# Tuning a nanobody against an ArpU family regulator

The target was an ArpU family transcriptional regulator, or possibly one domain of it.

Target sequence: MTKKLLTTAKHAERVLKNYRNFLKVAHLSDKPFSVHGQMLAEEIDRVIEELPGLEKAILVNQYQTRPKERQNRQQFCLDYDISAEDYNQLRNQALVNFAREYLGGVLLTMG

The binder was a nanobody (VHH) of 113 residues, numbered here sequentially along the chain rather than by an antibody scheme.

Starting nanobody: DVQLQASGGGSVQAGGSLRLSCVASQNIYDFYSLGWYRQVPGSQRERVALISGDFTIYAGSVEGRFTISRDNAKNSIYLQMNNLKPEDSAVYYCRAYRRREYWGQGTQVTVSS

Computed backbone of the complex, before any changes:
């Protein structure tokens, strides 16, 4: 259980770390790459938008927000009035929930 | 701009119950966290309860007695306060957060011995 959920969360994080790269590719004039990048960025947008409350806020801040505008964990926790432990629990839940929805659950079968 | 209207306060004897309501002028589903805070004169506001999705947090002094809930269809959050004690007397404020915080005006709760 815990090991499998940790692996699933790692796969979700790997995808999410590429979100801004997918946006860059989406702006290329070369259609195959720009369409692919747009499709992946839009799927990430769709899945994150479905997440409840702070799960969504954490993934938006960490992966969709421009690096210069991101809050670190300490500032995020102060603004939302939660503990670092609460943050860690919610982030793990968000990553697993992201993996359950992204591309129909493809990340769940990656082992 | 977001407006929050808190209501449901009043006077009650110790052991009694009250239900606070807070209505938002915009869809509360769009806020990342919602909560109830309280303040007595001369002290800082303290968090009483917070709700985000299915995730809830309570202050230790109210756990088991207070329940925060939300109704997205009515753009409202609630605080059910049971087994009230004189130390629960305060002005209660609702708070919503998305990128910045928004506060209601508050509703007075007074619990007499």
């Amino acid at each position: 259980m815990t090991k499998k959920l940790l692996t699933t969360a790692k796969h979700a994080e790997r995808v999410l770390k590429n979100y801004r790269n997918f946006l860059k590719v989406a702006h290329l004039s070369d259609k195959p790459f720009s369409v692919h990048g747009q499709m992946l960025a839009e799927e990430i947008d769709r899945v994150i938008e479905e997440l409840p409350g702070l799960e969504k806020a954490i993934l938006v801040n960490q992966y969709q927000t421009r690096p210069k505008e991101r809050q670190n964990r300490q500032q995020f926790c102060l603004d939302y009035d939660i503990s670092a432990e609460d943050y860690n629990q919610l982030r793990n839940q968000a990553l697993v929930n992201f993996a359950r929805e992204y591309l129909g659950g493809v990340l769940l079968t990656m082992g | 701009d977001v407006q929050l209207q808190a209501s449901g306060g009043g006077s009650v004897q110790a052991g009694g119950s009250l239900r606070l309501s807070c209505v938002a002028s915009q869809n509360i589903y769009d806020f990342y966290s919602l909560g109830w805070y309280r303040q007595v004169p001369g002290s800082q506001r303290e968090r009483v309860a917070l709700i985000s999705g299915d995730f809830t947090i309570y202050a230790g002094s109210v756990e088991g007695r207070f329940t925060i809930s939300r109704d997205n269809a009515k753009n409202s959050i609630y605080l059910q306060m049971n087994n009230l004690k004189p130390e629960d007397s305060a002005v209660y404020y609702c708070r919503a957060y998305r990128r910045r915080e928004y506060w209601g005006q508050g509703t007075q709760v007074t619990v007499s011995s």

The site spanned two stretches of the target, E50 to A57 and D79 to Q93, both mostly helical with short loop segments. It mixed greasy side chains (L54, Y80, I82, L90) with acidic ones (E55, D79, D81, D86). The starting nanobody met it with all three CDR loops, while its framework residues Y37 and R47 hydrogen-bonded to target D81.

All structures here were modeled, so every effect on binding is a prediction, not a measurement. Each design was built on and compared with the template, meaning the best sequence up to that point. Swaps always refer to nanobody residues.

## Design 1: Y29K/G53A/Y97F

Y29 in CDR1 only grazed target E50 and K56, and the nanobody's G53 in CDR2 brushed target P52 and G53. Y97 in CDR3 hydrogen-bonded to target D79 and lay against D79 and Y80.

Predicted binding was greatly reduced, and the template stayed. The complex could not be modeled reliably. Phenylalanine lacks the hydroxyl to bond with D79, but either of the other swaps could also have been responsible.

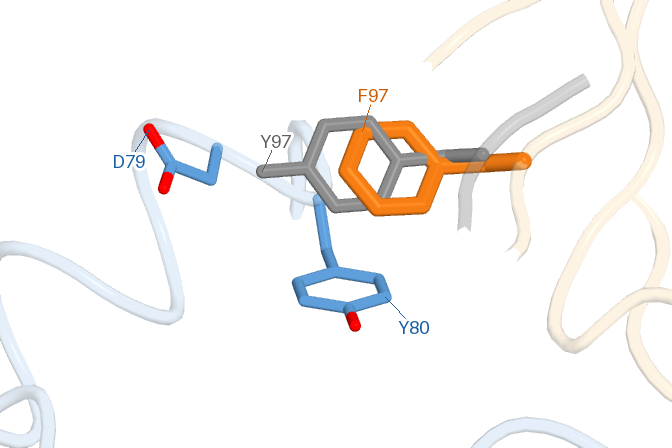
Y97F beside target D79 and Y80, with the old side chain in gray, the new one in orange and target residues in blue. In every panel, a dashed line is a polar contact in that particular model; the discussion ignores those that don't recur across predictions.

## Design 2: Y32I/L50K

Y32 in CDR1 rested on target G53, K56, A57 and Y80, and its backbone hydrogen-bonded to that of target L54. Framework-adjacent L50 in CDR2 sat loosely near target L54, Y80, D81 and I82.

This was a far poorer predicted binder and was dropped. No convincing pose emerged. A charged lysine may have been uncomfortable among mostly greasy neighbors, though its effect could not be separated from that of Y32I.

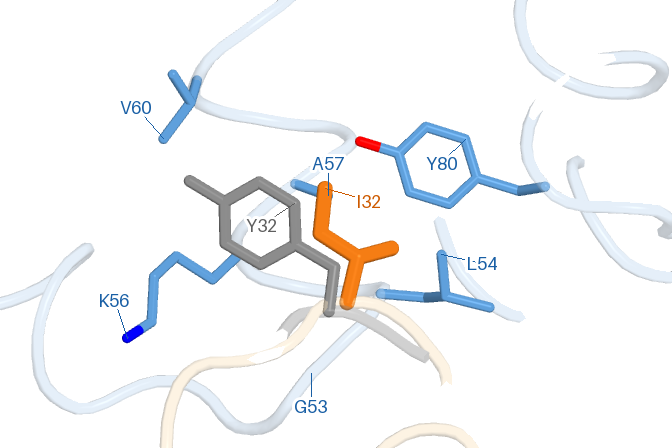
Y32I overlaid on the template's pose, near target G53, L54, K56, A57 and Y80.

## Design 3: S52N/F55I

Both swaps were in CDR2. S52 lay against target L54 and hydrogen-bonded to its backbone, while F55 leaned on target D86 and L90.

Predicted binding was weaker, so neither swap was kept. The nanobody's placement was uncertain. Asparagine may have been too long for serine's hydrogen bond, or isoleucine may have covered L90 less well than a ring.

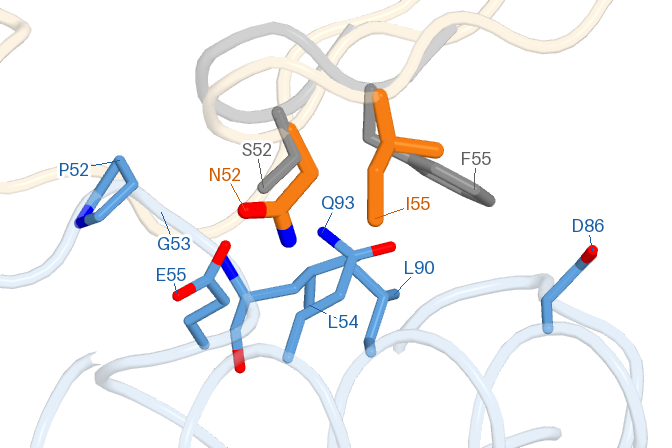
S52N and F55I overlaid on the template's pose, near target L54, E55, D86 and L90.

## Design 4: Y32D

This single swap put a short acid in place of the ring that spanned target G53, K56, A57 and Y80.

Predicted binding improved, and Y32D entered the template. D32 kept the backbone bond to target L54, stayed against Y80 and gained a hydrogen bond to it. The contacts with G53, K56 and A57 went away. Since a tyrosine hydroxyl is a good donor for a carboxylate, that bond plausibly outweighed the lost surface.

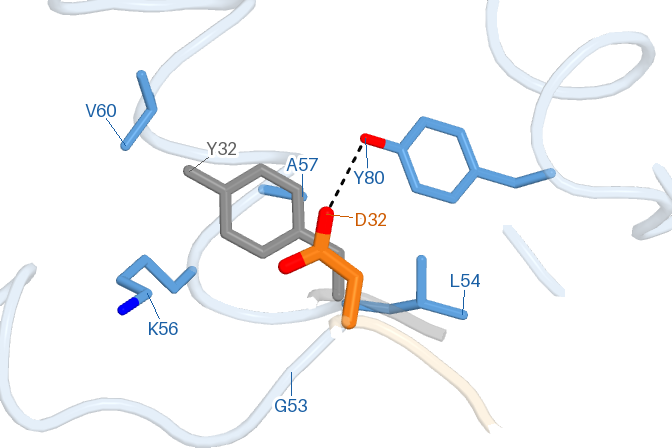
Y32D among target G53, L54, K56, A57 and Y80.

## Design 5: I57V

I57 in CDR2 rested against target D86, and valine shortened it by one carbon.

The swap was predicted to be tolerated, with no real gain, and the template kept isoleucine. V57 only skimmed D86, suggesting that this contact contributed little.

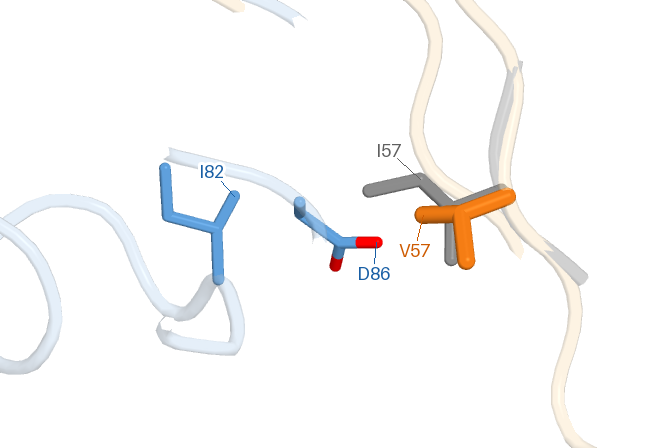
I57V next to target I82 and D86.

## Design 6: S52N

S52N was now tried alone. In the template, the serine still touched target L54 and bonded to its backbone.

The swap was predicted to be severely damaging and was discarded. No dependable pose was found, and this time one residue was accountable. A serine hydroxyl reaching the target's main chain implies a close approach, which probably left little room for a longer amide.

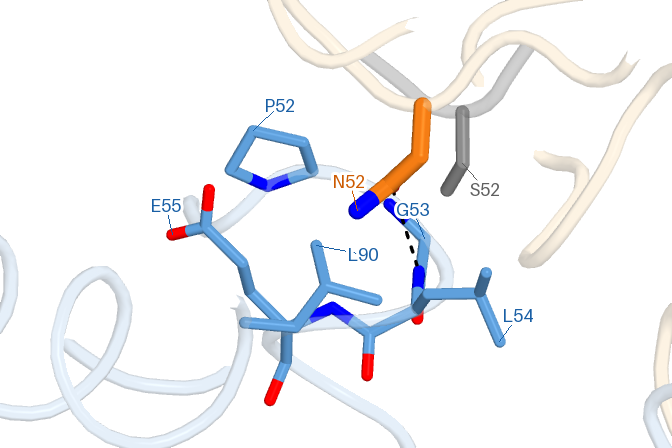
S52N near target P52, G53, L54 and E55.

## Design 7: S52I/F55R

Here isoleucine replaced the serine bonded to target L54. Arginine replaced F55, which in this template lay across target D86, Q89 and L90.

Predicted binding was much weaker, leaving the template as it was. The model gave no trustworthy arrangement. Isoleucine is bulkier than serine and has no hydroxyl, which fit the idea of a tight polar spot. Arginine might have paired with D86, but any benefit or harm from it was hidden.

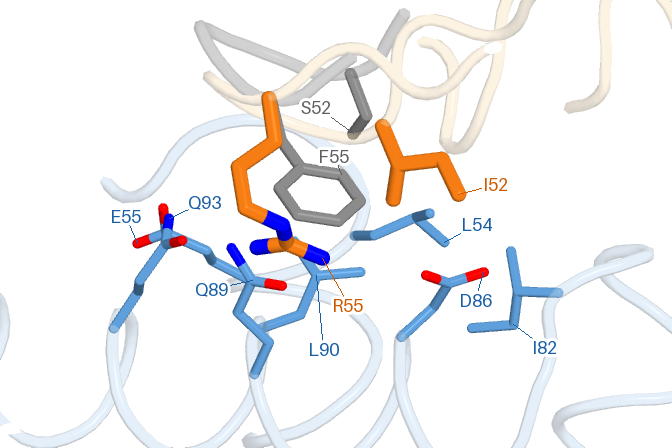
S52I and F55R overlaid on the template's pose, near target L54, D86, Q89 and L90.

## Design 8: F31N/S52F/Y97W

F31 in CDR1 made only glancing contact with target G53. S52 held the backbone of target L54, and Y97 now lay on target D79 and Y80 without its earlier hydrogen bond.

Together the swaps were predicted to weaken binding sharply, and none carried forward. The binding mode was unresolved. A phenyl ring at 52 was the likeliest culprit, given that even asparagine had been costly, but the other swaps were not cleared.

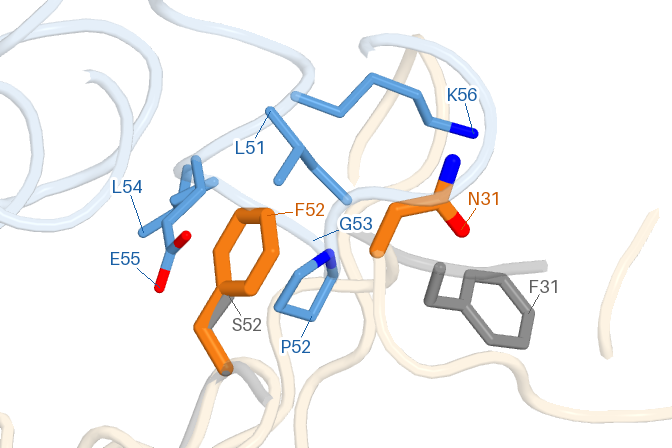
S52F and F31N overlaid on the template's pose, near target P52, G53, L54 and K56.

## Design 9: D32I/G53Y/Y97F

D32 hydrogen-bonded to target Y80 and, through its backbone, to target L54. The nanobody's G53 just reached target P52, and Y97 rested on target D79 and Y80.

The result was a much poorer predicted binder, with no reliable pose, and was set aside. Isoleucine could not have kept the side-chain bond to Y80, and a tyrosine in place of glycine may have crowded or distorted CDR2. Neither explanation was tested separately.

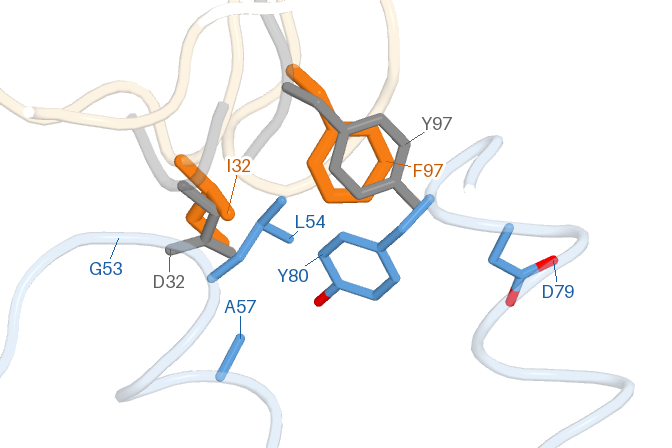
D32I and Y97F with target L54, A57, D79 and Y80.

## Design 10: D32V/F55Y

Valine replaced the aspartate bonded to target Y80. The second swap added a hydroxyl to the ring lying over target D86, Q89 and L90.

The pair was predicted to be advantageous and became the new template. Y55 kept the ring's contacts and added hydrogen bonds to D86 and Q89. V32 lost the bond to Y80 but nestled against it and target L54, with the backbone bond intact. Elsewhere, I57 reached target I82, while S33 lost touch with L54 and Y97 with D79.

Tyrosine seemed well matched to a patch with both greasy and polar groups, although the gain could only be credited to the pair.

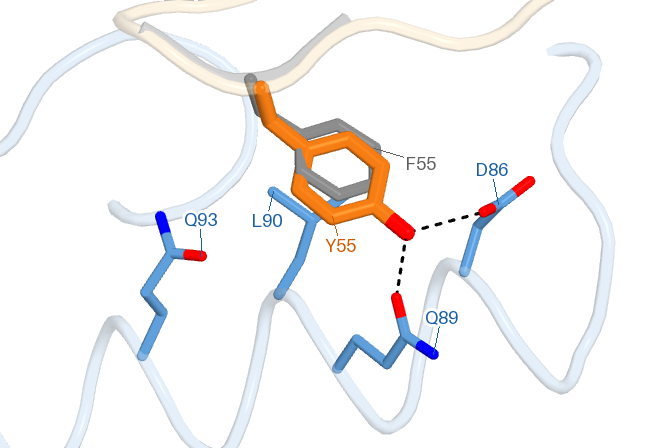
F55Y against target D86, Q89, L90 and Q93.

## Design 11: V32A/Y55T/I57P

V32 sat against target L54 and Y80, Y55 bonded to target D86 and Q89 while covering L90, and I57 touched target I82 and D86.

Predicted binding fell steeply, so the template stood. The nanobody could not be placed with confidence. Alanine and threonine both removed contact surface, and proline may have strained the backbone at the end of CDR2.

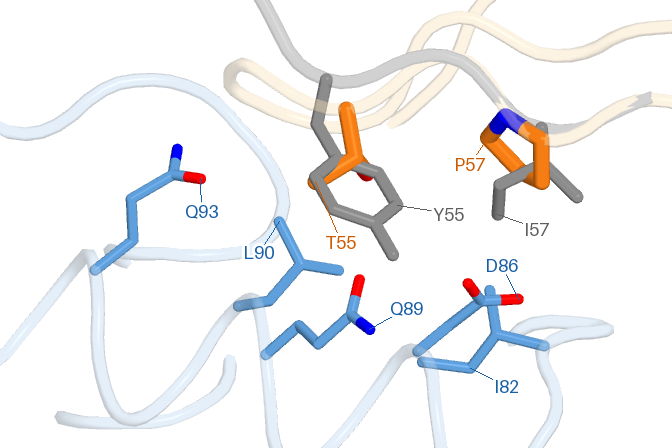
Y55T and I57P overlaid on the template's pose, near target I82, D86, Q89 and L90.

## Design 12: V32T/Y55T/Y97F

V32 and Y55 began with the same contacts as in the previous design, and Y97 touched only target Y80.

This combination was predicted to be highly damaging and was not adopted. Again there was no credible pose. Threonine at 55 offered a hydroxyl, but probably on too short a side chain to reach D86 and Q89. The other swaps may have contributed too.

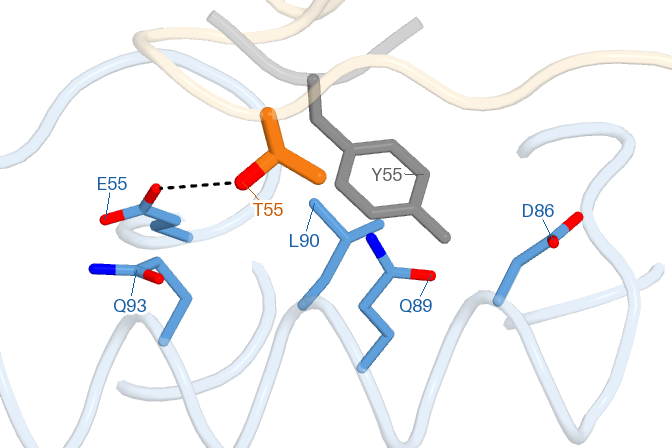
Y55T facing target D86, Q89, L90 and Q93.

## Design 13: V32D/S33I/E101P

V32, lying against target L54 and Y80, went back to aspartate. Neither S33 in CDR1 nor E101 in CDR3 had a consistent contact with the target.

Predicted binding was stronger, and all three swaps joined the template. D32 regained its hydrogen bond to Y80, while I33 settled onto L54 and Y80. The two neighbors appeared to share the work, with isoleucine supplying the greasy contact that valine had made.

P101 stayed off the target, so the contacts did not reveal its role. The nanobody's D54 also ended up near target E55, a potentially repulsive pairing.

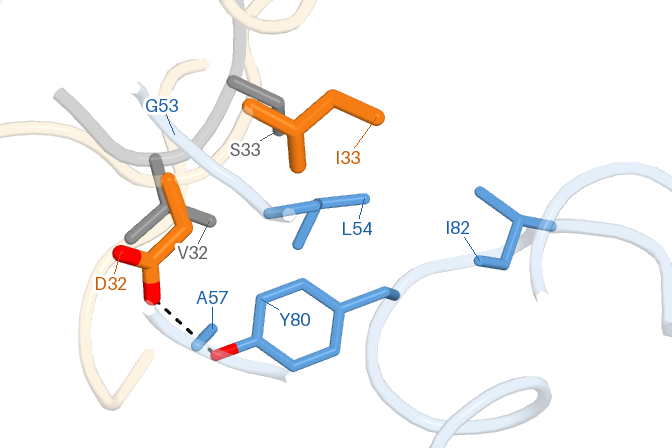
V32D and S33I beside target L54, A57, Y80 and I82.

## Design 14: Y29S/Y55F/Y97F

In this template, Y29 rested on target P52 and hydrogen-bonded to the backbone of target E50. Y55 bonded to target D86 and Q89, and Y97 lay on target D79 and Y80.

Predicted binding was greatly reduced, and the tyrosines were retained. S29 made no lasting contact. F55 still touched Q89 and L90 but lost D86 and its hydrogen bonds, whereas F97 kept the same neighbors. The losses at 29 and 55 therefore looked the likelier causes. Nanobody D54 moved away from target E55, which evidently did not compensate.

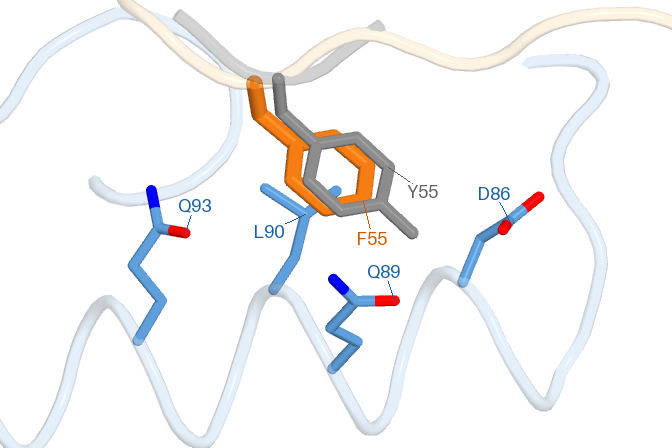
Y55F alongside target D86, Q89, L90 and Q93.

## Design 15: I33V/G53Y/Y55R

I33 covered target L54 and Y80, the nanobody's G53 lightly touched target P52, and Y55 lay across target D86, Q89 and L90.

These swaps were predicted to weaken binding drastically and were rejected. No pose was well supported. G53Y and arginine at 55 had each appeared in an earlier poor design, but never alone, so both remained only suspects.

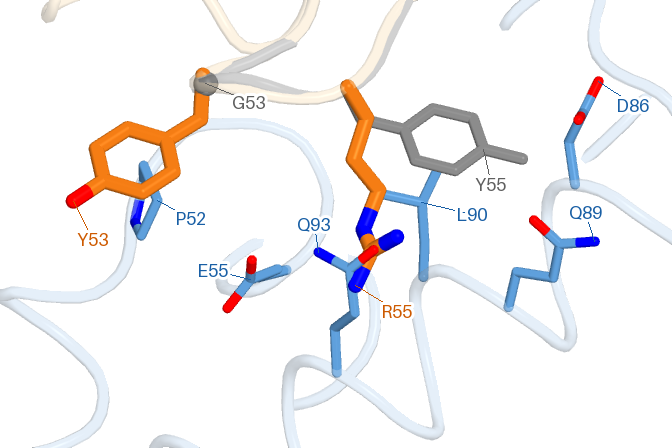
Y55R and G53Y overlaid on the template's pose, near target P52, D86, Q89 and L90.

## Design 16: Y29F/Y97V

Y29F removed the hydroxyl from the residue that bonded to target E50 and leaned on P52. Y97V removed the ring lying on target D79 and Y80.

Predicted binding was essentially unchanged, and the template was kept. F29 stayed on P52 without the hydrogen bond, V97 touched only Y80, and nanobody D54 was no longer close to target E55. Neither the hydroxyl at 29 nor the ring at 97 seemed essential, although eased repulsion could have masked small losses. This also argued against blaming Y97F for the earlier drops merely because it lacked a hydroxyl.

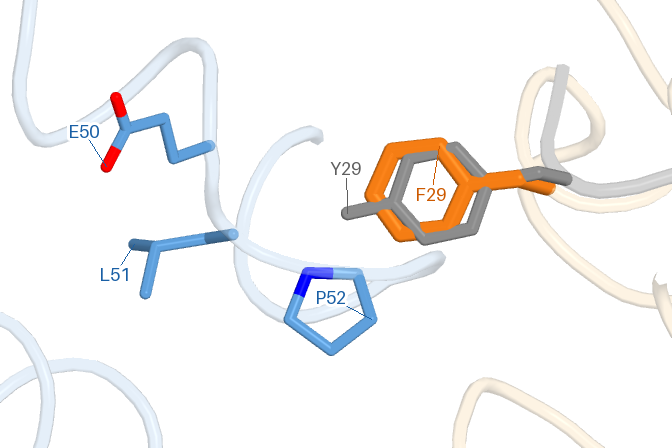
Y29F near target E50, L51 and P52.

## Design 17: S52E

Glutamate alone replaced the serine that touched target L54 and bonded to its backbone.

The design was a far poorer predicted binder, and serine stayed. Its pose could not be established. As with asparagine, extra length probably spoiled a close fit, and a negative charge near target E55 may have added to the cost.

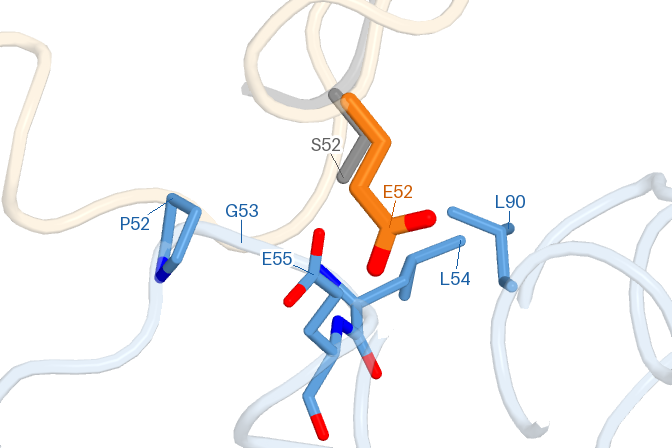
S52E overlaid on the template's pose, near target P52, G53, L54 and E55.

## What this target wants from a binder

The best overall was design 13, carrying Y32D/S33I/F55Y/E101P relative to the start. Its predicted binding was far stronger than the starting nanobody's, and its interface was modeled with confidence.

Final nanobody: DVQLQASGGGSVQAGGSLRLSCVASQNIYDFDILGWYRQVPGSQRERVALISGDYTIYAGSVEGRFTISRDNAKNSIYLQMNNLKPEDSAVYYCRAYRRRPYWGQGTQVTVSS

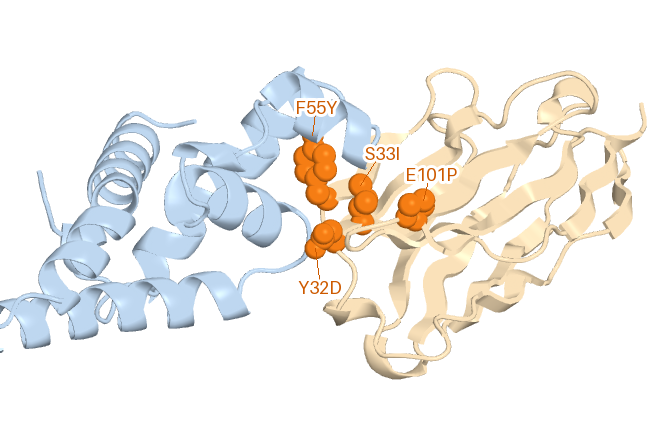
The final complex, with the target in pale blue, the nanobody in pale orange and side chains that differ from the start as orange spheres.

The predictions favored a close grip on target L54 and Y80. On the nanobody, that meant aspartate at 32 bonding to Y80, a greasy isoleucine at 33 covering both, and a small serine at 52 reaching the backbone of L54. Valine also served at 32 alongside Y55. At 55, the models favored tyrosine, whose ring covered target L90 while its hydroxyl reached D86 and Q89.

Nanobody Y37 and R47 held target D81 in both the starting and final models but were never varied. The edges looked more forgiving, accepting valine at 57, and phenylalanine at 29 together with valine at 97.

The clearest thing to avoid was a larger residue at 52, where every replacement came with weaker predicted binding. Losing the ring at 55 or the glycine at 53 also looked risky, though those changes only appeared in combinations. Nanobody D54 beside target E55 remained a possible liability that no swap tested directly.